The target was a NodB homology domain-containing protein.

Target sequence: MVLTHDVDTARGVARCEQLMALEQELGFRSSFNFVAYDYHLPPALRNKLVSHGFEVGVHGLEHNRKLYESAESFERHAVQINNYLKEWGAVGFRSPCVYHNFEWLHQLDIIYEASAFDTDPFEPQSDGLKTIFPVQQNKVPGREYVVLPYTLPQDFTMFILFREKDISIWKEKLRWIAEHGGMALLITHPDYMSFDGNIGYDEYPHELYRDLLDHIRTEYEGQYWHQLPQEVACFWNKSMCKL

Starting nanobody, numbered sequentially along the chain: QVQLQESGGGLVQAGGSLRLSCAASERLSDSLVVGWFRQGPGKEREFAAAIVISEGVTYYADSVKGRFTISRDNDKNTVYLQMNSLKPDDTAVYYCAAQDLRLGRPGVEPENFNYWGQGTQVTVSS

Computed backbone of the complex, before any changes:
Amino acid sequence: MVLTHDVDTARGVARCEQLMALEQELGFRSSFNFVAYDYHLPPALRNKLVSHGFEVGVHGLEHNRKLYESAESFERHAVQINNYLKEWGAVGFRSPCVYHNFEWLHQLDIIYEASAFDTDPFEPQSDGLKTIFPVQQNKVPGREYVVLPYTLPQDFTMFILFREKDISIWKEKLRWIAEHGGMALLITHPDYMSFDGNIGYDEYPHELYRDLLDHIRTEYEGQYWHQLPQEVACFWNKSMCKL
Amino acid sequence: QVQLQESGGGLVQAGGSLRLSCAASERLSDSLVVGWFRQGPGKEREFAAAIVISEGVTYYADSVKGRFTISRDNDKNTVYLQMNSLKPDDTAVYYCAAQDLRLGRPGVEPENFNYWGQGTQVTVSS
């Protein structure tokens, strides 16, 4: 079970500590992926997350598709992304707006990336990864990385786009993943989580996320590994382990 | 400015199957949600199914869940609706529609969708 968060705006930054506290209360840890340019990211927040056993990752320079406009655009941006990976002590990448190009991603100084959705038999499509497991990318020697597909629909899709009122879709997919021994990996956004009871058009009550965590903890007790994305990458390919 | 063209409608016996196609005039952007709506005789246009192009995640109205399957082929810029176990109540004009998540408010109501096809008639006889 792998929990990840994309922080897309300053509103999400302001909610990171409340989200961390929620997960700590329930015995979970997660990764937080930050955008470099679109808002101020206090070093104190990054340090606090890491000191409490959470992971920090890079969510691109800007939250848009400029990175993937061309091979040349990617090459230019990759230099700056690698600088932020080093500065933040991060080893993982989540593409802005979940775009991906597995060939170009070899230019990043990462051990994993987590931008592709599975298209397994539960939701079959002709053009997906078709797996609920990590995938090794070895095409460029010395620049290998692990792909960690997200395998649950993200919170935006569930609650902002489809306007679901409960977590039944998450529970159904999670049960299927568990029956097949796969990796359950989720993307959520503190930007869309309301912690104060005021639910805007582009928000959902944080209690929906809490309900999922409670469901996992109680229904699947003793039946799962709860790991950070970097730890799963290390497990999948021992060359990705930091000593 | 994507243009959508439906095909595959027609007359079919109850219990039969049809596959609708929605061809896009250009590559389906990863910001798109493509859906199928239908309008029966004397009824409002109603949501049937949608697919999120970037993710491949699908969503269905209760009235068609388990009988209809939406899928995409990004290489052909086409979205499909496989309709099985058809009933007379499925008789409608079927519309392909696209929502650009960069525009307007997200949702699965007709007003959330920016681009519409002309429609294709599906008639299910008893």

All structures and binding effects described here were computed rather than measured.

Predicted engagement of the target by the V57I+N114D variant waned. In the binder's CDR2, Val57 had nestled against the target's Phe117, Pro153, Thr157 and Phe162, whereas isoleucine only grazed Thr157. Binder position 114, in CDR3, made no lasting contact in either form. A poor fit of isoleucine was the more visible explanation, although the mutations were not separated. The starting design remained the baseline.

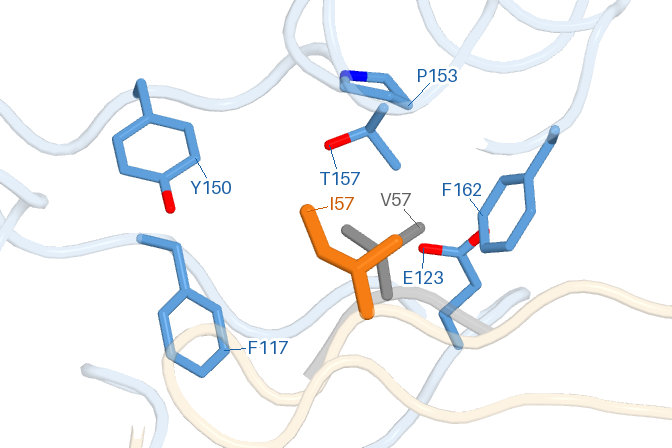
V57I beside target Phe117, Pro153, Thr157 and Phe162, with the old side chain gray, the new one orange and target residues blue. In every panel, a dashed line is a polar contact in that particular model; the description keeps to bonds found in a majority of the models.

N112I was predicted to be strongly unfavorable for binding. The binder's Asn112, in CDR3, had only brushed the target's Tyr201, yet with isoleucine the complex could not be modelled reliably. So marginal a contact did not explain the result; the asparagine may instead have supported the shape of the loop. The candidate was discarded.

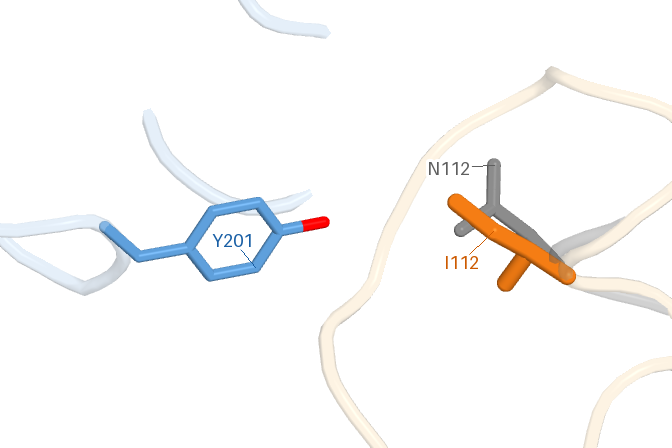
N112I laid onto the earlier design's pose, beside target Tyr201.

With S31D, the binder was predicted to hold the target more firmly. Its CDR1 residue Ser31 had lightly touched the target's Tyr99, and the aspartate formed no persistent contact, so direct interactions did not account for the gain. Added negative charge may have suited a loop lying near the target's Arg65. S31D was carried into the baseline.

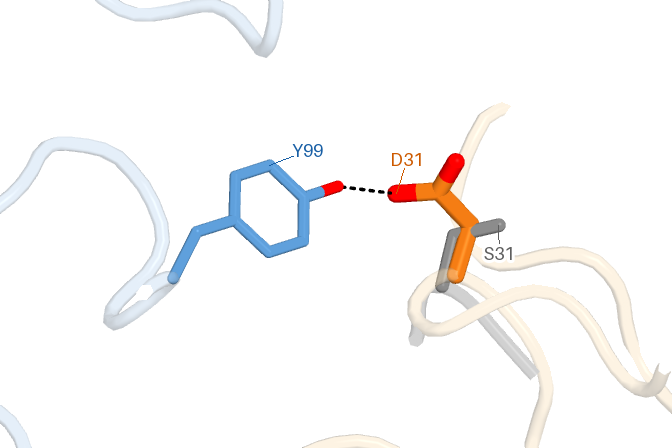
S31D beside target Tyr99.

V33I+G107F merited attention because it severely impaired predicted binding. The binder's Val33, in CDR1, had rested on the target's Leu161, while Gly107, in CDR3, had skimmed Ile160 and Leu161. No dependable binding arrangement emerged for the candidate. Both mutations added bulk around the same leucine and may have crowded it, but neither could be blamed individually, and neither was kept.

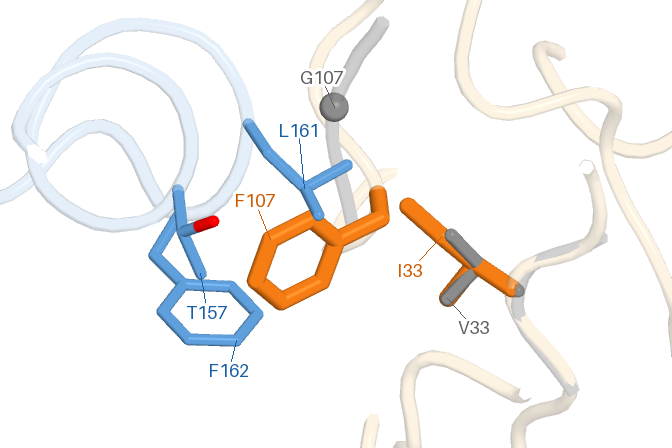
V33I+G107F laid onto the earlier design's pose, beside target Thr157, Leu161 and Phe162.

The P106L change seemed to hurt predicted binding badly. The binder's Pro106, in CDR3, had sat against the target's Phe156, Leu161 and Tyr201, with backbone hydrogen bonds to Arg163 and Tyr201. With leucine, the binder's placement became uncertain. Leucine is hydrophobic but lacks the ring that restrains the backbone, which suggested that the site depended on proline's compact, rigid geometry. Proline was retained.

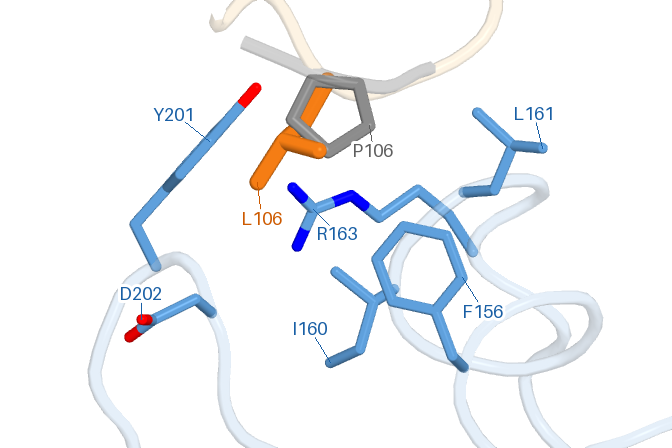
P106L among target Phe156, Ile160, Leu161, Arg163 and Tyr201.

In the calculations, Y59F appeared to compromise binding. The binder's Tyr59, in CDR2, had lain against the target's Phe162, Glu164 and Ile169 and formed a hydrogen bond with Glu164. Phenylalanine preserved the packing but not that bond, and the binder's Val57 also lost contact with Phe162. Since only a hydroxyl had been removed, its pairing with the glutamate probably mattered. The baseline was unchanged.

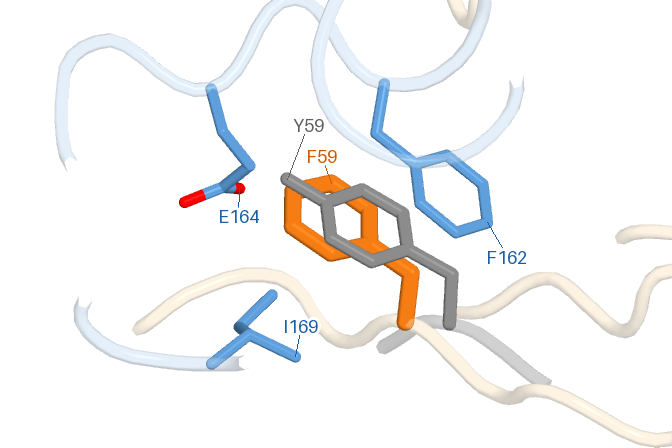
Y59F beside target Phe162, Glu164 and Ile169.

Modelled engagement of the target by the E55D+N112Y variant fell sharply. The binder's Glu55, in CDR2, had formed hydrogen bonds with the target's Tyr150, Gln154 and Thr157, and Asn112 had been at the fringe of the target's Tyr201. The candidate yielded no trustworthy complex and was dropped. Aspartate keeps the charge but may have been too short to reach those partners, although replacing Asn112 had already proved costly by itself.

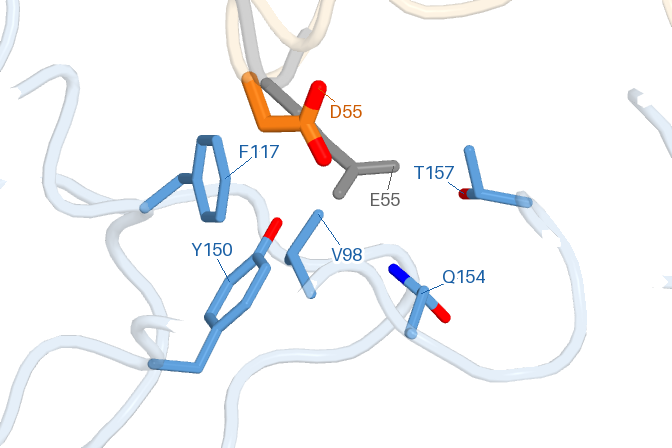
E55D laid onto the earlier design's pose, among target Phe117, Tyr150, Gln154 and Thr157.

E55V was computed to be highly unfavorable for binding. Here the binder's glutamate was replaced alone, and again no reliable arrangement was found. Valine's short, nonpolar side chain can neither reproduce the hydrogen bonds to the target's Tyr150, Gln154 and Thr157 nor extend as far along Tyr150. The site therefore seemed to need both reach and a polar tip, and Glu55 stayed.

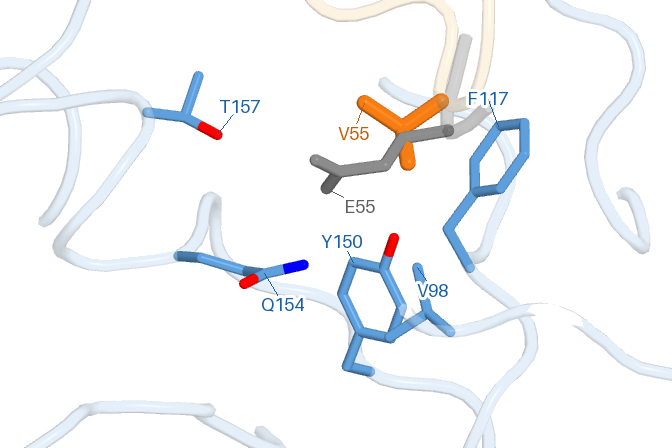
E55V among target Phe117, Tyr150, Gln154 and Thr157.

With I51V+N112L, the binder was predicted to hold the target far less firmly. Its CDR2 residue Ile51 had leaned on the target's Gln125, a contact the smaller valine did not maintain, and Leu112 lost the asparagine's faint contact with the target's Tyr201. In CDR3, Pro106 gained the target's Ile160 while Leu101 left Phe156, hinting at a shifted loop. Either mutation could have been responsible, and both were rejected.

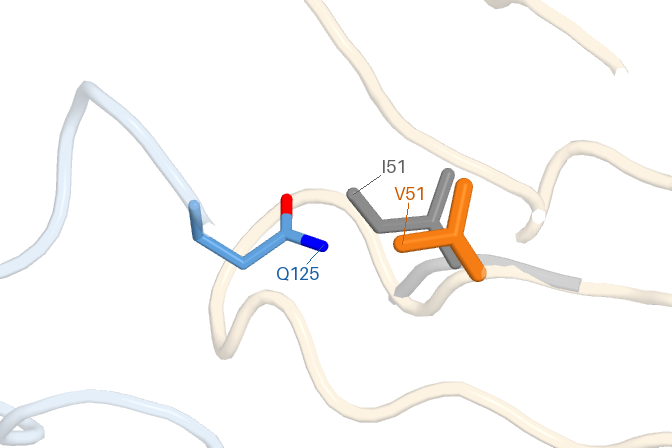
I51V beside target Gln125.

V52P+R105G was of interest because it greatly weakened predicted binding. The binder's Val52, in CDR2, had contacted the target's Phe162, and Arg105, in CDR3, had lain along Tyr201. The candidate could not be positioned with confidence. Proline might have distorted the CDR2 backbone, while glycine left no side chain to cover the tyrosine, but these effects could not be disentangled. The baseline stood.

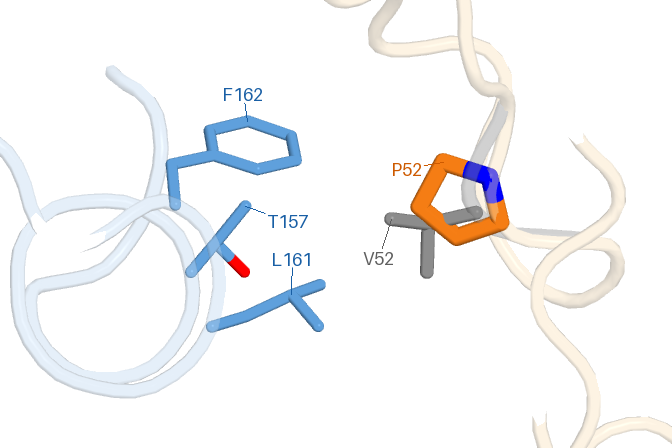
V52P laid onto the earlier design's pose, beside target Thr157, Leu161 and Phe162.

The S54A change seemed to do essentially nothing to predicted binding. The binder's Ser54, in CDR2, had only grazed the target's Val98, and alanine made no sustained contact. The hydroxyl thus appeared dispensable at this peripheral position. As it offered no advantage, the mutation was not adopted.

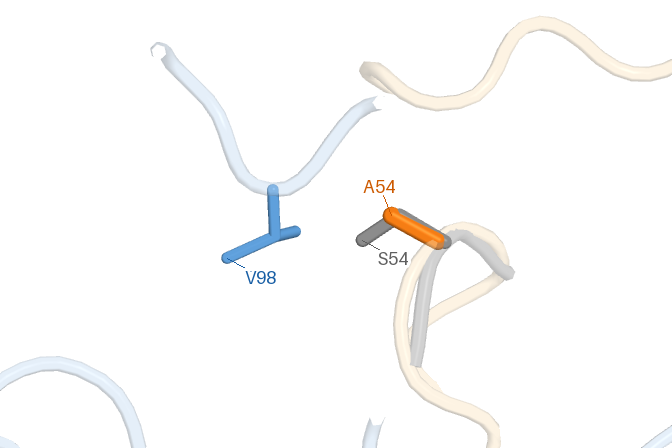
S54A beside target Val98.

According to the modelling, D30M+V57F appeared to boost binding. In the binder's CDR1, Asp30 had been only loosely associated with the target's Arg65 and Tyr99, whereas methionine settled against Tyr99. In CDR2, Phe57 kept valine's contacts with the target's Pro153 and Phe162 and exchanged Phe117 for Thr157, while the binder's Ala50 also came to rest on Phe162. A flexible hydrophobic chain plausibly suited the tyrosine ring, and a flat aromatic ring the proline and phenylalanine, though the credit could not be divided. Both mutations joined S31D in the baseline.

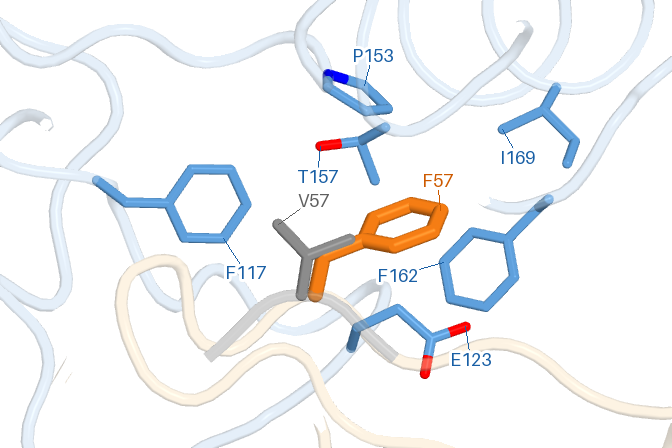
V57F among target Phe117, Pro153, Thr157, Phe162 and Ile169.

Computed engagement of the target by the G107R variant declined steeply. The binder's Gly107 had just touched the target's Leu161. Arginine pressed against the target's Arg163 and Tyr201, bringing positive charges together, while the binder's Pro106 lost Leu161 and Glu55 lost Phe117. Repulsion probably contributed, and the earlier Phe107 candidate was also consistent with there being little room for a large side chain. Glycine was kept.

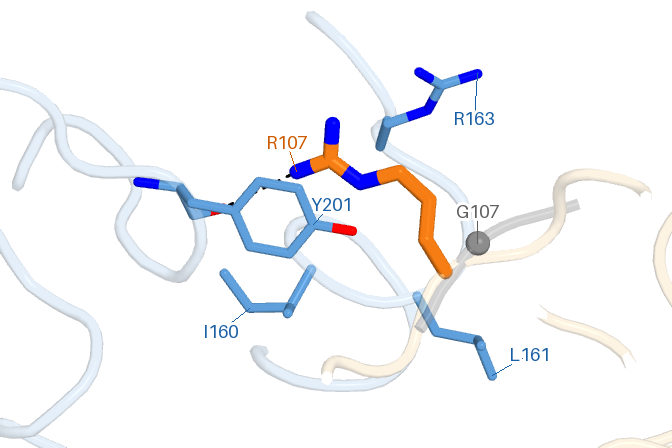
G107R among target Ile160, Leu161, Arg163 and Tyr201.

L101D+N112F was predicted to be very unfavorable for binding. The binder's Leu101, in CDR3, had covered the target's Phe156, but aspartate, a poor partner for an aromatic face, made no stable contact. Phe112, like the asparagine, scarcely reached the target's Tyr201. Despite some new contacts elsewhere, the binder's Asp31 lost a hydrogen bond it had acquired with Tyr99, and Tyr59 lost Ile169. Because every replacement of Asn112 had accompanied a large decline, the damage could not be assigned to L101D alone. Neither mutation was retained.

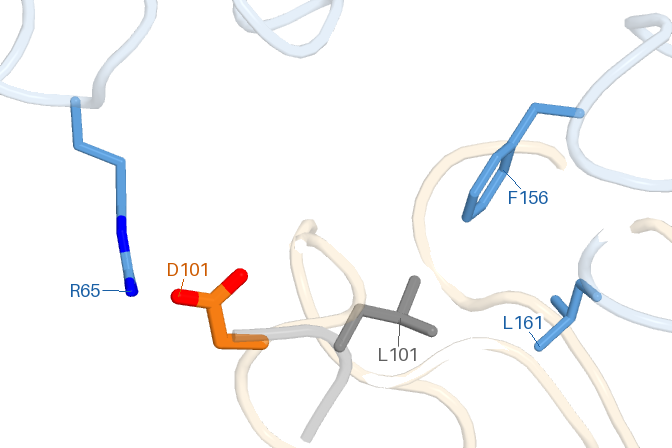
L101D beside target Arg65, Phe156 and Leu161.

With Y59S+Q99R, the binder was expected to hold the target much less firmly. Its Ser59 still reached the target's Phe162 but gave up the tyrosine's contacts with Glu164 and Ile169, including the hydrogen bond. In CDR3, the binder's Arg99 lay against the target's Leu161, which glutamine had merely brushed. The binder's Arg102 gained a salt bridge with the target's Asp8, but Arg105 left Tyr201 and Pro106 left Phe156. The decline agreed with Y59F, although Q99R may have contributed by displacing the loop. The candidate was set aside.

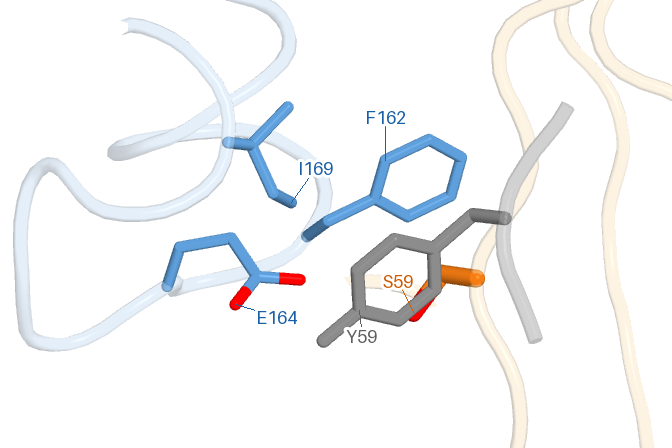
Y59S beside target Phe162, Glu164 and Ile169.

D31S+F57V was notable because it substantially impaired predicted binding. In the baseline, the binder's Asp31 formed a salt bridge with the target's Arg65 and a hydrogen bond with Tyr99, and serine preserved neither. Val57 touched the target's Phe117 and Phe162 but lacked the ring's contacts with Pro153 and Thr157, and the binder's Ala50 and Val52 both slipped off Phe162. These reversions indicated that Met30 could not sustain the gains alone, without showing which loss mattered more. The baseline was left as it was.

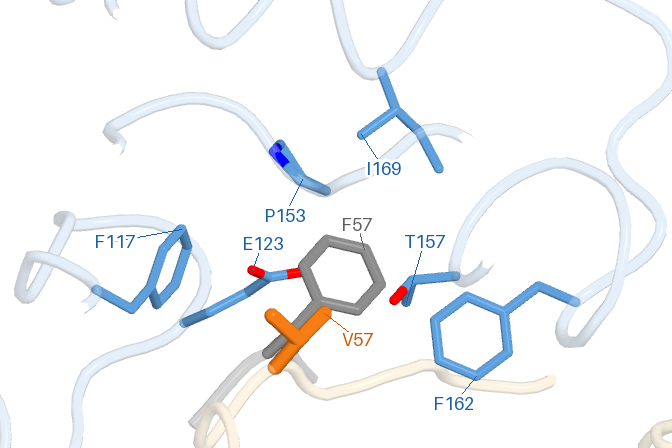
F57V among target Phe117, Pro153, Thr157, Phe162 and Ile169.

The best design overall carried D30M+S31D+V57F. It was predicted to bind far better than the starting nanobody, and its interface was modelled with confidence.

Final sequence: QVQLQESGGGLVQAGGSLRLSCAASERLSMDLVVGWFRQGPGKEREFAAAIVISEGFTYYADSVKGRFTISRDNDKNTVYLQMNSLKPDDTAVYYCAAQDLRLGRPGVEPENFNYWGQGTQVTVSS

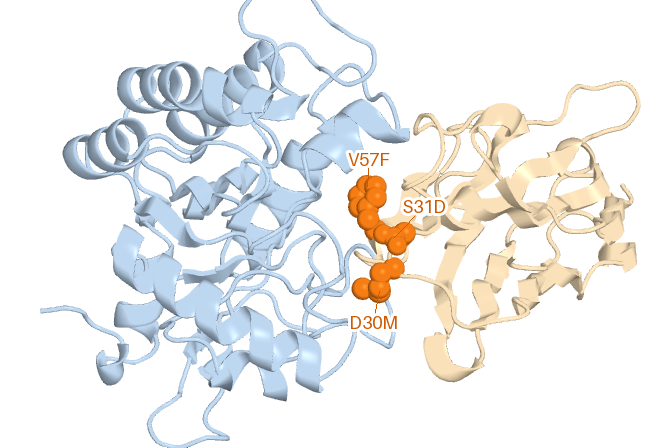
The whole final complex, with the target pale blue, the binder pale orange and the side chains that differ from the start as orange spheres.

The predictions favored a binder that covered the target's hydrophobic surface around Phe156, Leu161 and Phe162 with closely fitting side chains. Binder Ala50, Val52, Phe57, Tyr59 and Val108 gathered around Phe162, Val33 met Leu161, and Leu101 met Phe156. In CDR3, a rigid proline at 106 was preferred, flanked by Arg105 against the target's Tyr201 and by glycine at 107.

The favored polar contacts came from a long acidic side chain at binder position 55, near the target's Tyr150, Gln154 and Thr157, a tyrosine hydroxyl at 59 for Glu164, and an aspartate at 31 facing Arg65 and Tyr99. Met30 added packing on Tyr99, though it entered together with Phe57 and neither was tested singly. The binder's framework residues Arg72 and Asn74 paired with the target's Asp127 but were never varied.

The predictions argued against shortening binder Glu55, removing the hydroxyl of Tyr59, replacing Pro106, or placing bulk at 107, particularly a positive charge beside the target's Arg163. They also disfavored hydrophobic or aromatic replacements for binder Asn112, even though that residue hardly met the target.